# Mutating a minibinder against a head-tail adaptor protein

The target is a head-tail adaptor protein: MSRVGRLLNTSVPVWRAVTVDDGGGGQETTWVQIGTPRARRSQPTARERQAADQAESRLDETWYFHPGTDVRRGDELRPPGRVVEVFATFDPSEPGTYLRADCTVRQPTVES

The starting minibinder is: PLSFEERKEIWIREILIRYLGFTRQEASDGIEDVRERYPIANMTPEQVFALMMKISYEREKAQ

In silico complex, binder last:
């Protein structure tokens, strides 16, 4: 019997920078986990990479989620061992299919 | 010899495997599910993938 099973084959923590009042009249930016939605990581095609380069973005990975998943530009996906920054999201013209996130893999930085 | 439709399905399956990371079995199952519900003769691999995702999502919701 041939039937498509679950196509979102992993789960990925989604983190978002939020601004909260610090109680002293200022604002603090902190990262909070939004959720751990089911997902599928994929490789962009050469055409997709070229389009992102023309928009001055480095497209390293594409990530797919169920429609309506709360993933936005600026979020970080934190799979084991790396941080992946979402620079664009996209719904296809066919409704009810998926949410795509176009992502750049961030390199570890040496910081204080 | 393979018909045009059969050659197109082979091409779609190879794109799903190569670029979207499906196993051969997953791609074959997905193409069959799409074909049962939609006319795929003029679809791109991206359109087939979107409909595979739609079918998969609908099945999960109906559970």
């Amino acid at each position: 019997m041939s039937r498509v099973g679950r196509l979102l084959n992993t789960s990925v923590p989604v983190w978002r920078a939020v601004t909260v009042d610090d109680g002293g009249g200022g604002q603090e930016t902190t990262w909070v986990q939004i959720g751990t939605p089911r997902a599928r990581r994929s490789q962009p095609t050469a055409r997709e990479r070229q389009a992102a380069d023309q928009a001055e973005s480095r497209l390293d990975e594409t990530w797919y989620f169920h429609p309506g998943t709360d993933v936005r530009r600026g979020d970080e996906l934190r799979p084991p061992g790396r941080v992946v920054e979402v620079f664009a999201t996209f719904d296809p013209s066919e409704p009810g299919t998926y949410l795509r996130a176009d992502c750049t893999v961030r390199q570890p930085t040496v910081e204080s | 010899p393979l018909s045009f439709e059969e050659r197109k399905e082979i091409w779609i399956r190879e794109i799903l495997i190569r670029y979207l990371g499906f196993t051969r079995q997953e791609a074959s199952d997905g193409i069959e599910d799409v074909r049962e519900r939609y006319p795929i003769a003029n679809m791109t691999p991206e359109q087939v993938f979107a409909l595979m995702m739609k079918i998969s999502y609908e099945r999960e919701k109906a559970q």

Every structure and outcome here is a model's prediction, untested by experiment.

1. The first mutant changes the binder's D to E at position 29, T to S at 44, M to F at 53 and K to A at 54. By the model, it is less likely to bind, so the start remains the running best. In helix 3, F53 adds target Y64 to methionine's contacts, but A54 cannot keep lysine's salt bridge to target E94. Binder D33 also lets go of target R3 and V4. These losses may outweigh the extra packing.

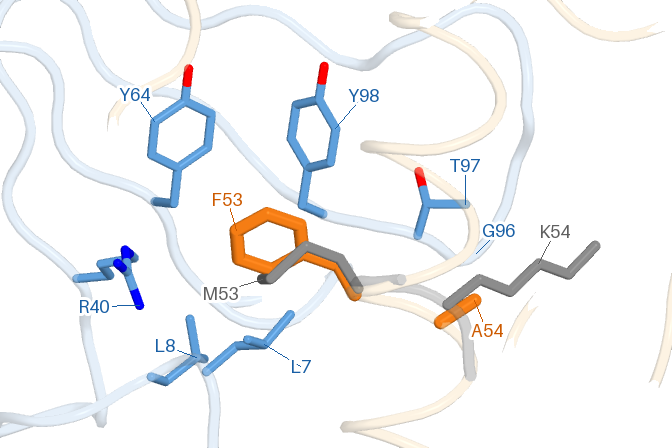
M to F at 53 and K to A at 54 near target L7, Y64, T97 and Y98, with old side chains gray, new ones orange and target residues blue. The close-ups each come from a single predicted structure, whose polar contacts are dashed; the discussion ignores those that don't recur across predictions.

2. Changing E to I at position 26 and R to K at 59 makes predicted binding more likely, and both mutations carry forward. I26 gives up a salt bridge to target R40. K59 keeps the hydrogen bond to target V4's backbone without arginine's close approach to the positive target R3, which now pairs with binder D33 and E36. Reduced repulsion is a plausible reason, though neither mutation is tested alone.

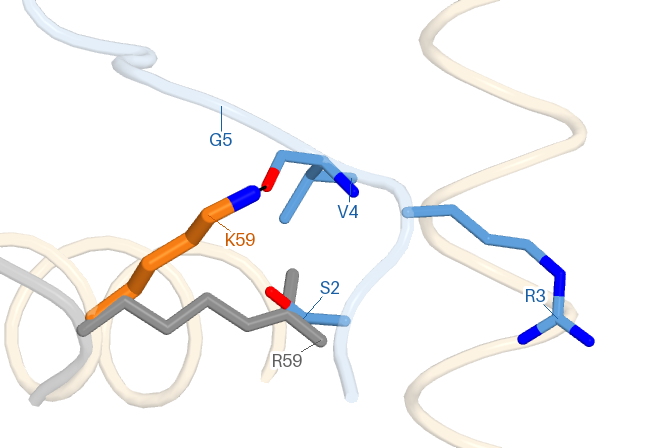
R to K at 59 beside target S2, R3, V4 and G5.

3. With K to L at position 59, the model finds binding less likely than for the running best. Leucine only grazes target S2 and V4, and its side chain cannot donate lysine's hydrogen bond to the V4 backbone, which probably explains the decline.

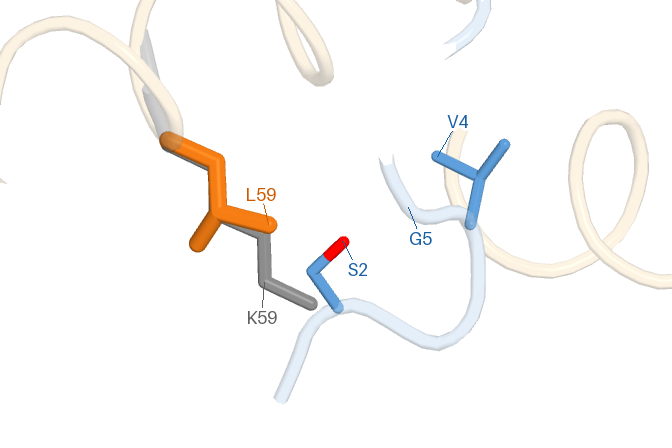
K to L at 59 beside target S2, V4 and G5.

4. Next come A to W at position 50 and K to H at 59, which lower the modelled chance of binding. Tryptophan reaches target P92, S93 and E94 but leaves T97, while H59 hydrogen-bonds to target S2 in place of V4. The binder's loop also loses its backbone bonds to target R40 and S42, perhaps because the bulky ring disturbs the fit.

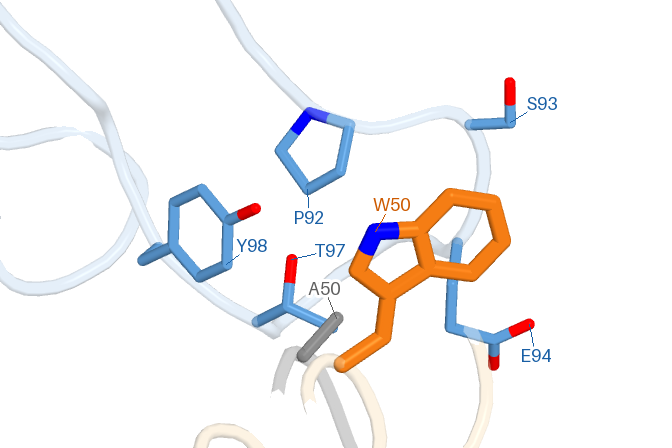
A to W at 50 among target P92, S93, E94, T97 and Y98.

5. The mutant with Y to F at position 19 and E to D at 36 is less likely to bind, by the model. In the loop, F19 trades a backbone hydrogen bond with target S42 for one with Q43, while D36 preserves the salt bridge to target R3. The altered loop attachment may be the cost, but the contacts do not settle it.

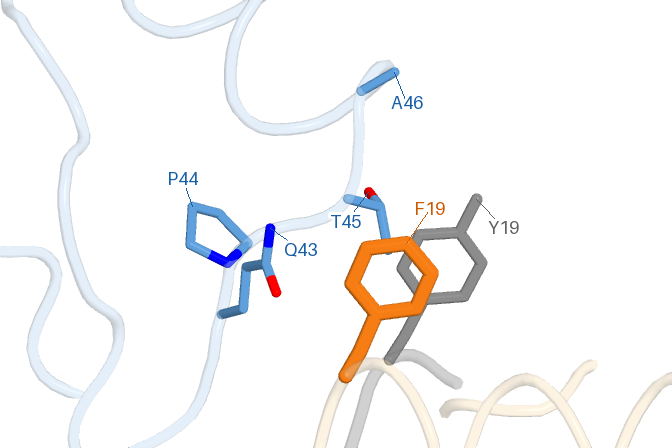
Y to F at 19 alongside target Q43, P44 and T45.

6. Changing D to N at position 33 and M to A at 52 makes predicted binding far less likely, and the model cannot place the binder reliably. In the running best, D33 pairs with target R3 and bonds to the backbone of R3 and V4, while M52 rests against target L7. Removing both a charge and a hydrophobic contact may be too much.

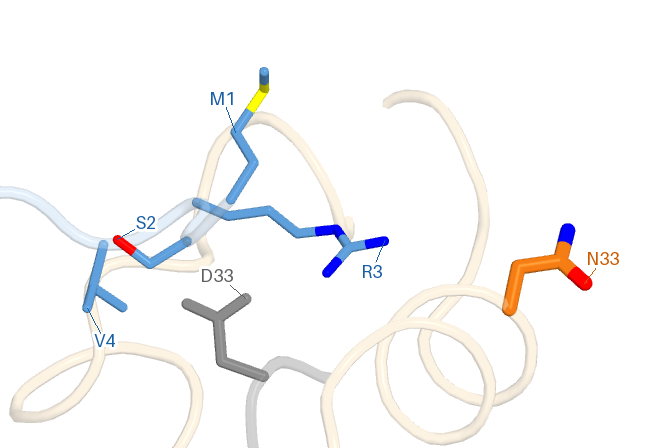
D to N at 33, overlaid on the earlier pose near target S2, R3 and V4.

7. This mutant combines L to Y at position 20, R to D at 37, F to V at 49 and L to R at 51. The model rates it less likely to bind. R51 gains a salt bridge to target E94, but positions 20 and 49 both lose target Y64, and D37 leaves target S2. Valine hardly reaches target Y98, suggesting it is too small for this aromatic patch.

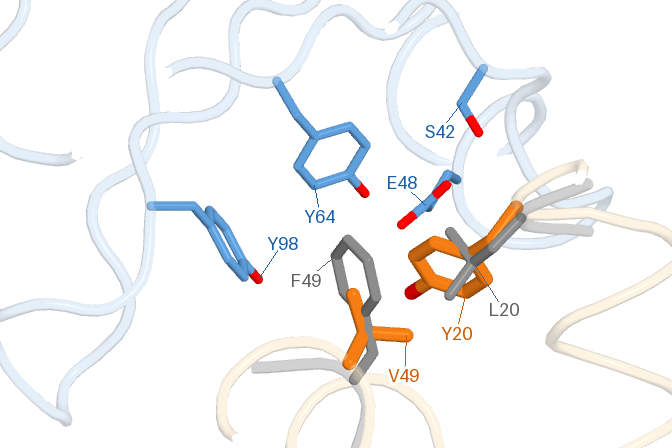
L to Y at 20 and F to V at 49 with target S42, Y64 and Y98.

8. After E to T at position 36, F to S at 49, S to T at 56 and K to Y at 59, binding is predicted to be far less likely. No dependable structure emerges. The mutations remove the charge that paired with target R3 and the ring that covered target Y64 and Y98, and they alter side chains that bonded to the target's backbone. Any of these could contribute.

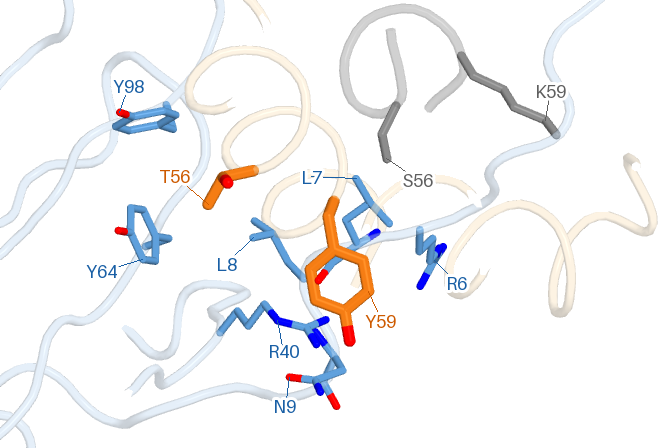
S to T at 56 and K to Y at 59, overlaid on the earlier pose near target R6, L7 and L8.

9. A to T at position 50 leaves the modelled likelihood of binding about the same, so alanine stays. Threonine retains target T97 and Y98, touches P92 and hydrogen-bonds to Y98. Binder K54, however, loses its bond to the backbone of target P95, so the changes may cancel.

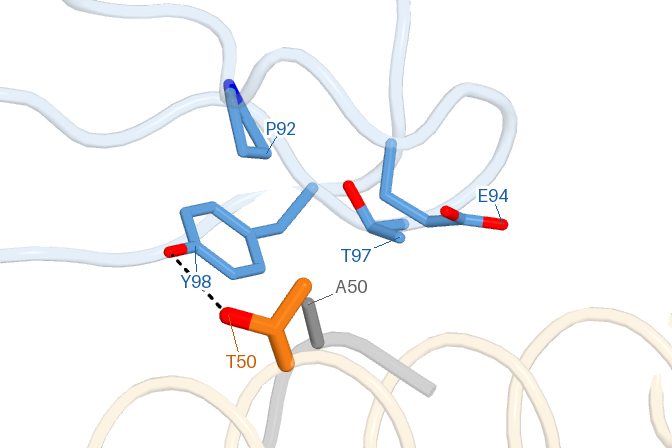
A to T at 50 among target P92, E94, T97 and Y98.

10. D to E at position 33 makes binding less likely, according to the model. The charge is unchanged, yet glutamate contacts target V4 without keeping aspartate's salt bridge and backbone bond to target R3. The extra carbon appears to put the acid out of position.

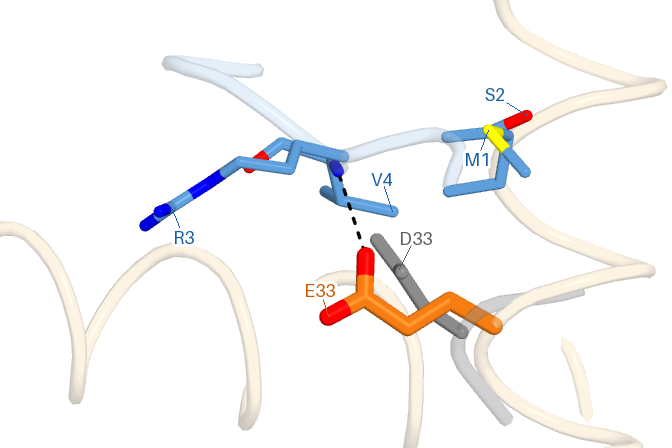
D to E at 33 beside target S2, R3 and V4.

11. With M to F at position 52, the predicted chance of binding falls sharply. Both side chains lie against target L7, and the modest contact changes elsewhere do not explain so large a drop. A rigid ring may fit poorly where flexible methionine can adapt.

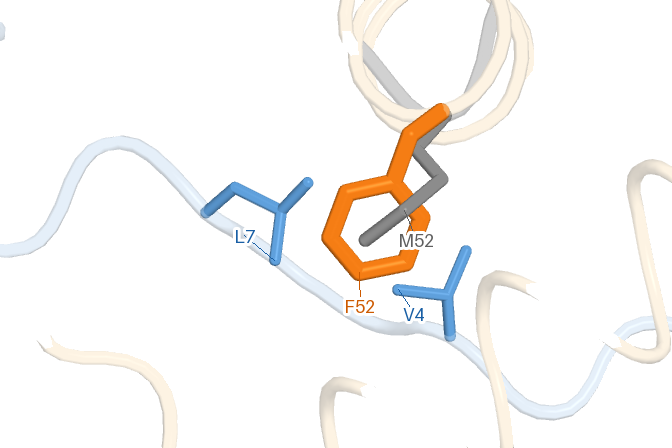
M to F at 52 next to target V4 and L7.

12. L to P at position 20 makes the design far more likely to bind, by the model, and it becomes the running best. Leucine touched target Y64 and bonded through its backbone to R40, whereas proline sits against target Q43 and T45. Binder G21 takes over from Y19 in bonding to target S42, binder F22 picks up target Y64, and binder I26 settles on target L7. Proline's restricted backbone may hold the loop in a shape that suits this strand.

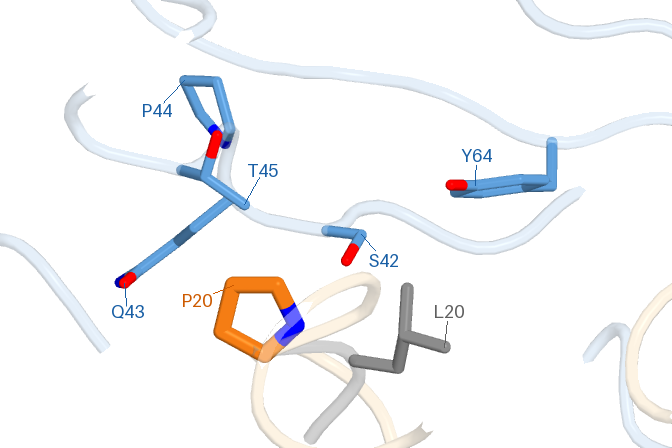
L to P at 20 with target S42, Q43, T45 and Y64.

13. The next mutant carries I to M at position 26, F to L at 49, M to L at 52 and E to S at 60. The model finds it far less likely to bind and leaves its placement uncertain. Serine cannot reproduce E60's salt bridge to target R38 and may be too short to reach H66. L49 also lacks the ring that met target Y64 and Y98, so the cause remains open.

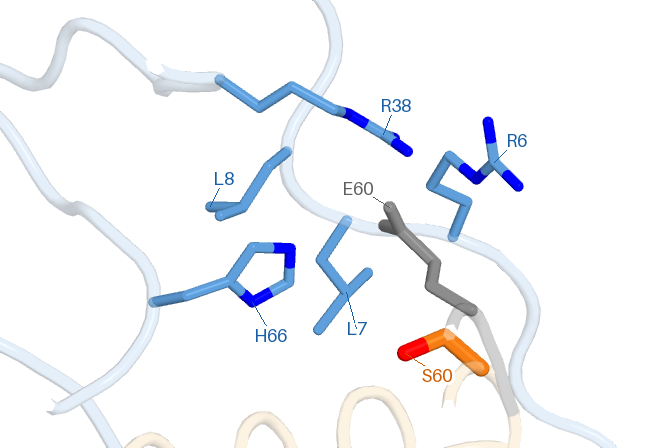
E to S at 60 near target R6, R38 and H66.

14. Together, I to E at position 17, Q to E at 25, I to E at 26 and S to D at 56 raise the predicted likelihood of binding, and all join the running best. E26 restores the salt bridge to target R40 while still touching L7. D56 keeps serine's bond to target L7's backbone and adds a salt bridge to R6. E17 and E25 only brush the target. Acids seem to suit this arginine-rich surface, though no single mutation can take the credit.

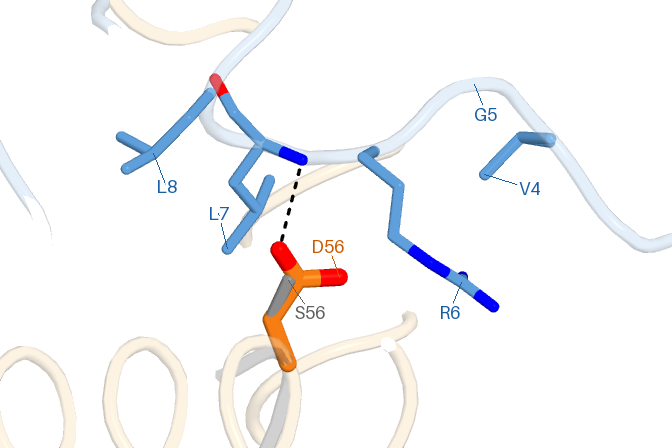
S to D at 56 beside target G5, R6 and L7.

15. Changing Y to F at position 19, K to H at 54, D to W at 56 and E to Y at 60 leaves binding far less likely in the model, with no trustworthy arrangement of the complex. Large neutral rings replace the acids that paired with target R6 and R38, so lost charge and crowding are both plausible causes.

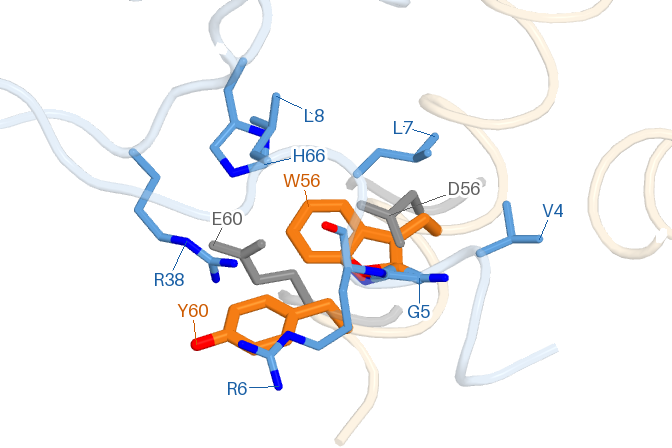
D to W at 56 and E to Y at 60 near target R6, L7, R38 and H66.

16. This mutant has G to E at position 21, E to Q at 26, A to L at 50 and Q to Y at 63. Its computed chance of binding is much lower, and its position on the target is unresolved. G21's backbone had bonded to target R40 and S42, where a side chain may not fit. Neutral Q26 also cannot keep the salt bridge to target R40.

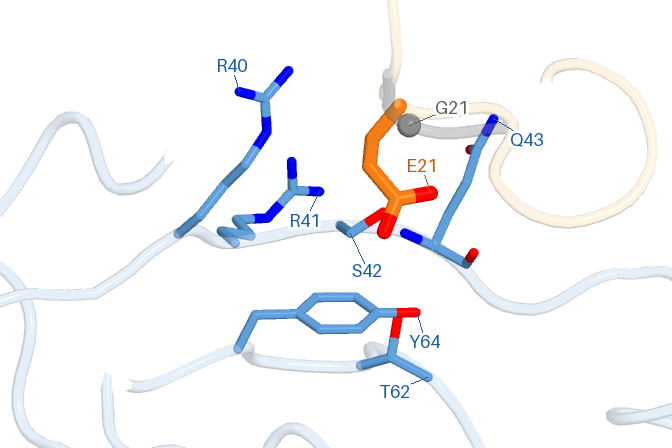
G to E at 21, overlaid on the earlier pose near target R40, S42 and Y64.

17. With A to L at position 50 and K to M at 54, the model judges binding far less likely. L50 keeps target T97 but exchanges E94 and Y98 for P92. M54 still touches target T97, without lysine's charge, and binder E60 loses its hydrogen bond to target H66. Either mutation could be unsettling the fit of helix 3.

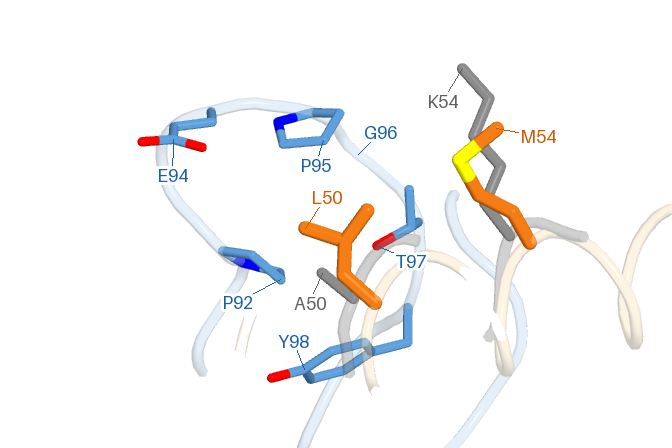
A to L at 50 and K to M at 54 against target P92, E94, T97 and Y98.

18. Combining R to Q at position 18, P to L at 20, L to Y at 51 and D to F at 56 makes predicted binding far less likely. The binder shifts, and F56 keeps touching target L7 but loses the R6 salt bridge and L7 backbone bond. With leucine back at 20, binder G21 releases target S42 and binder F22 leaves target Y64, consistent with proline having organized the loop.

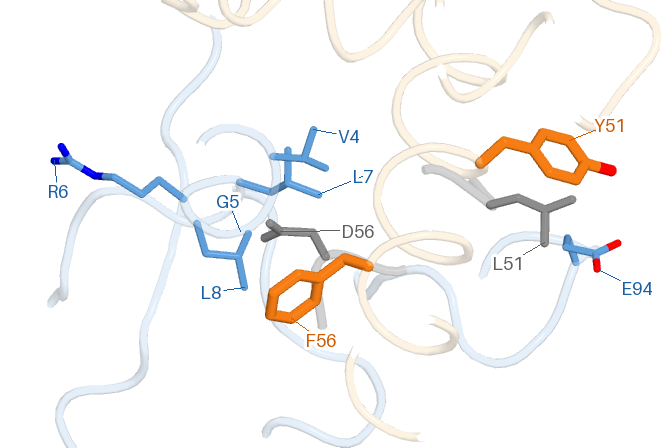
D to F at 56 and L to Y at 51 with target R6, L7 and E94.

The best design overall is mutant 14: PLSFEERKEIWIREILERYPGFTREEASDGIEDVRERYPIANMTPEQVFALMMKIDYEKEKAQ

The model finds it far more likely to bind than the start. It carries E17, P20, E25, D56 and K59, with position 26 back at its original glutamate.

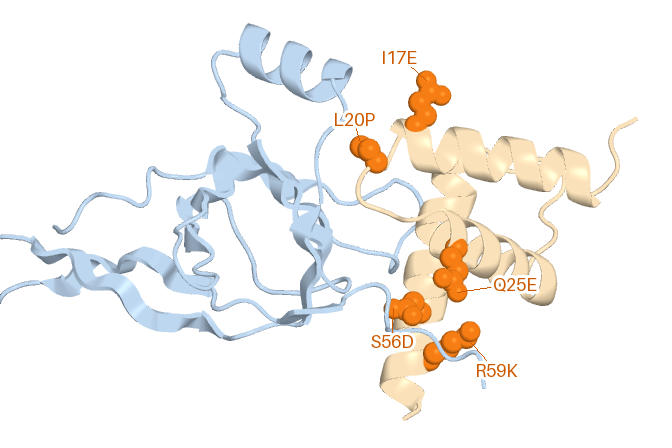
The whole final complex, with the target pale blue, the binder pale orange and side chains that differ from the start as orange spheres.

For this target, the predictions favor a binder loop of P20, G21 and F22 lying against target R40, S42, Q43, T45 and Y64. Proline is the only gain traced to a single mutation. They also favor acids facing the target's arginines: binder E26 for R40, D56 for R6 and E60 for R38. Lysine is the preferred residue tried at binder position 59, although it ends up near the like charge of target R3.

Helix 3 supplies much of the hydrophobic contact. The favored pattern puts aromatic F49 on target Y64 and Y98, flexible M52 and M53 on target L7, Y57 on target H66 and P67, and a small residue at 50 beside target T97 and Y98.

Single mutations argue against phenylalanine at binder position 52, leucine at 59 and glutamate at 33. With less certainty, since the mutations came in groups, the predictions also discourage bulk at 50 or 56, shrinking F49, replacing G21 and removing the acid at 60.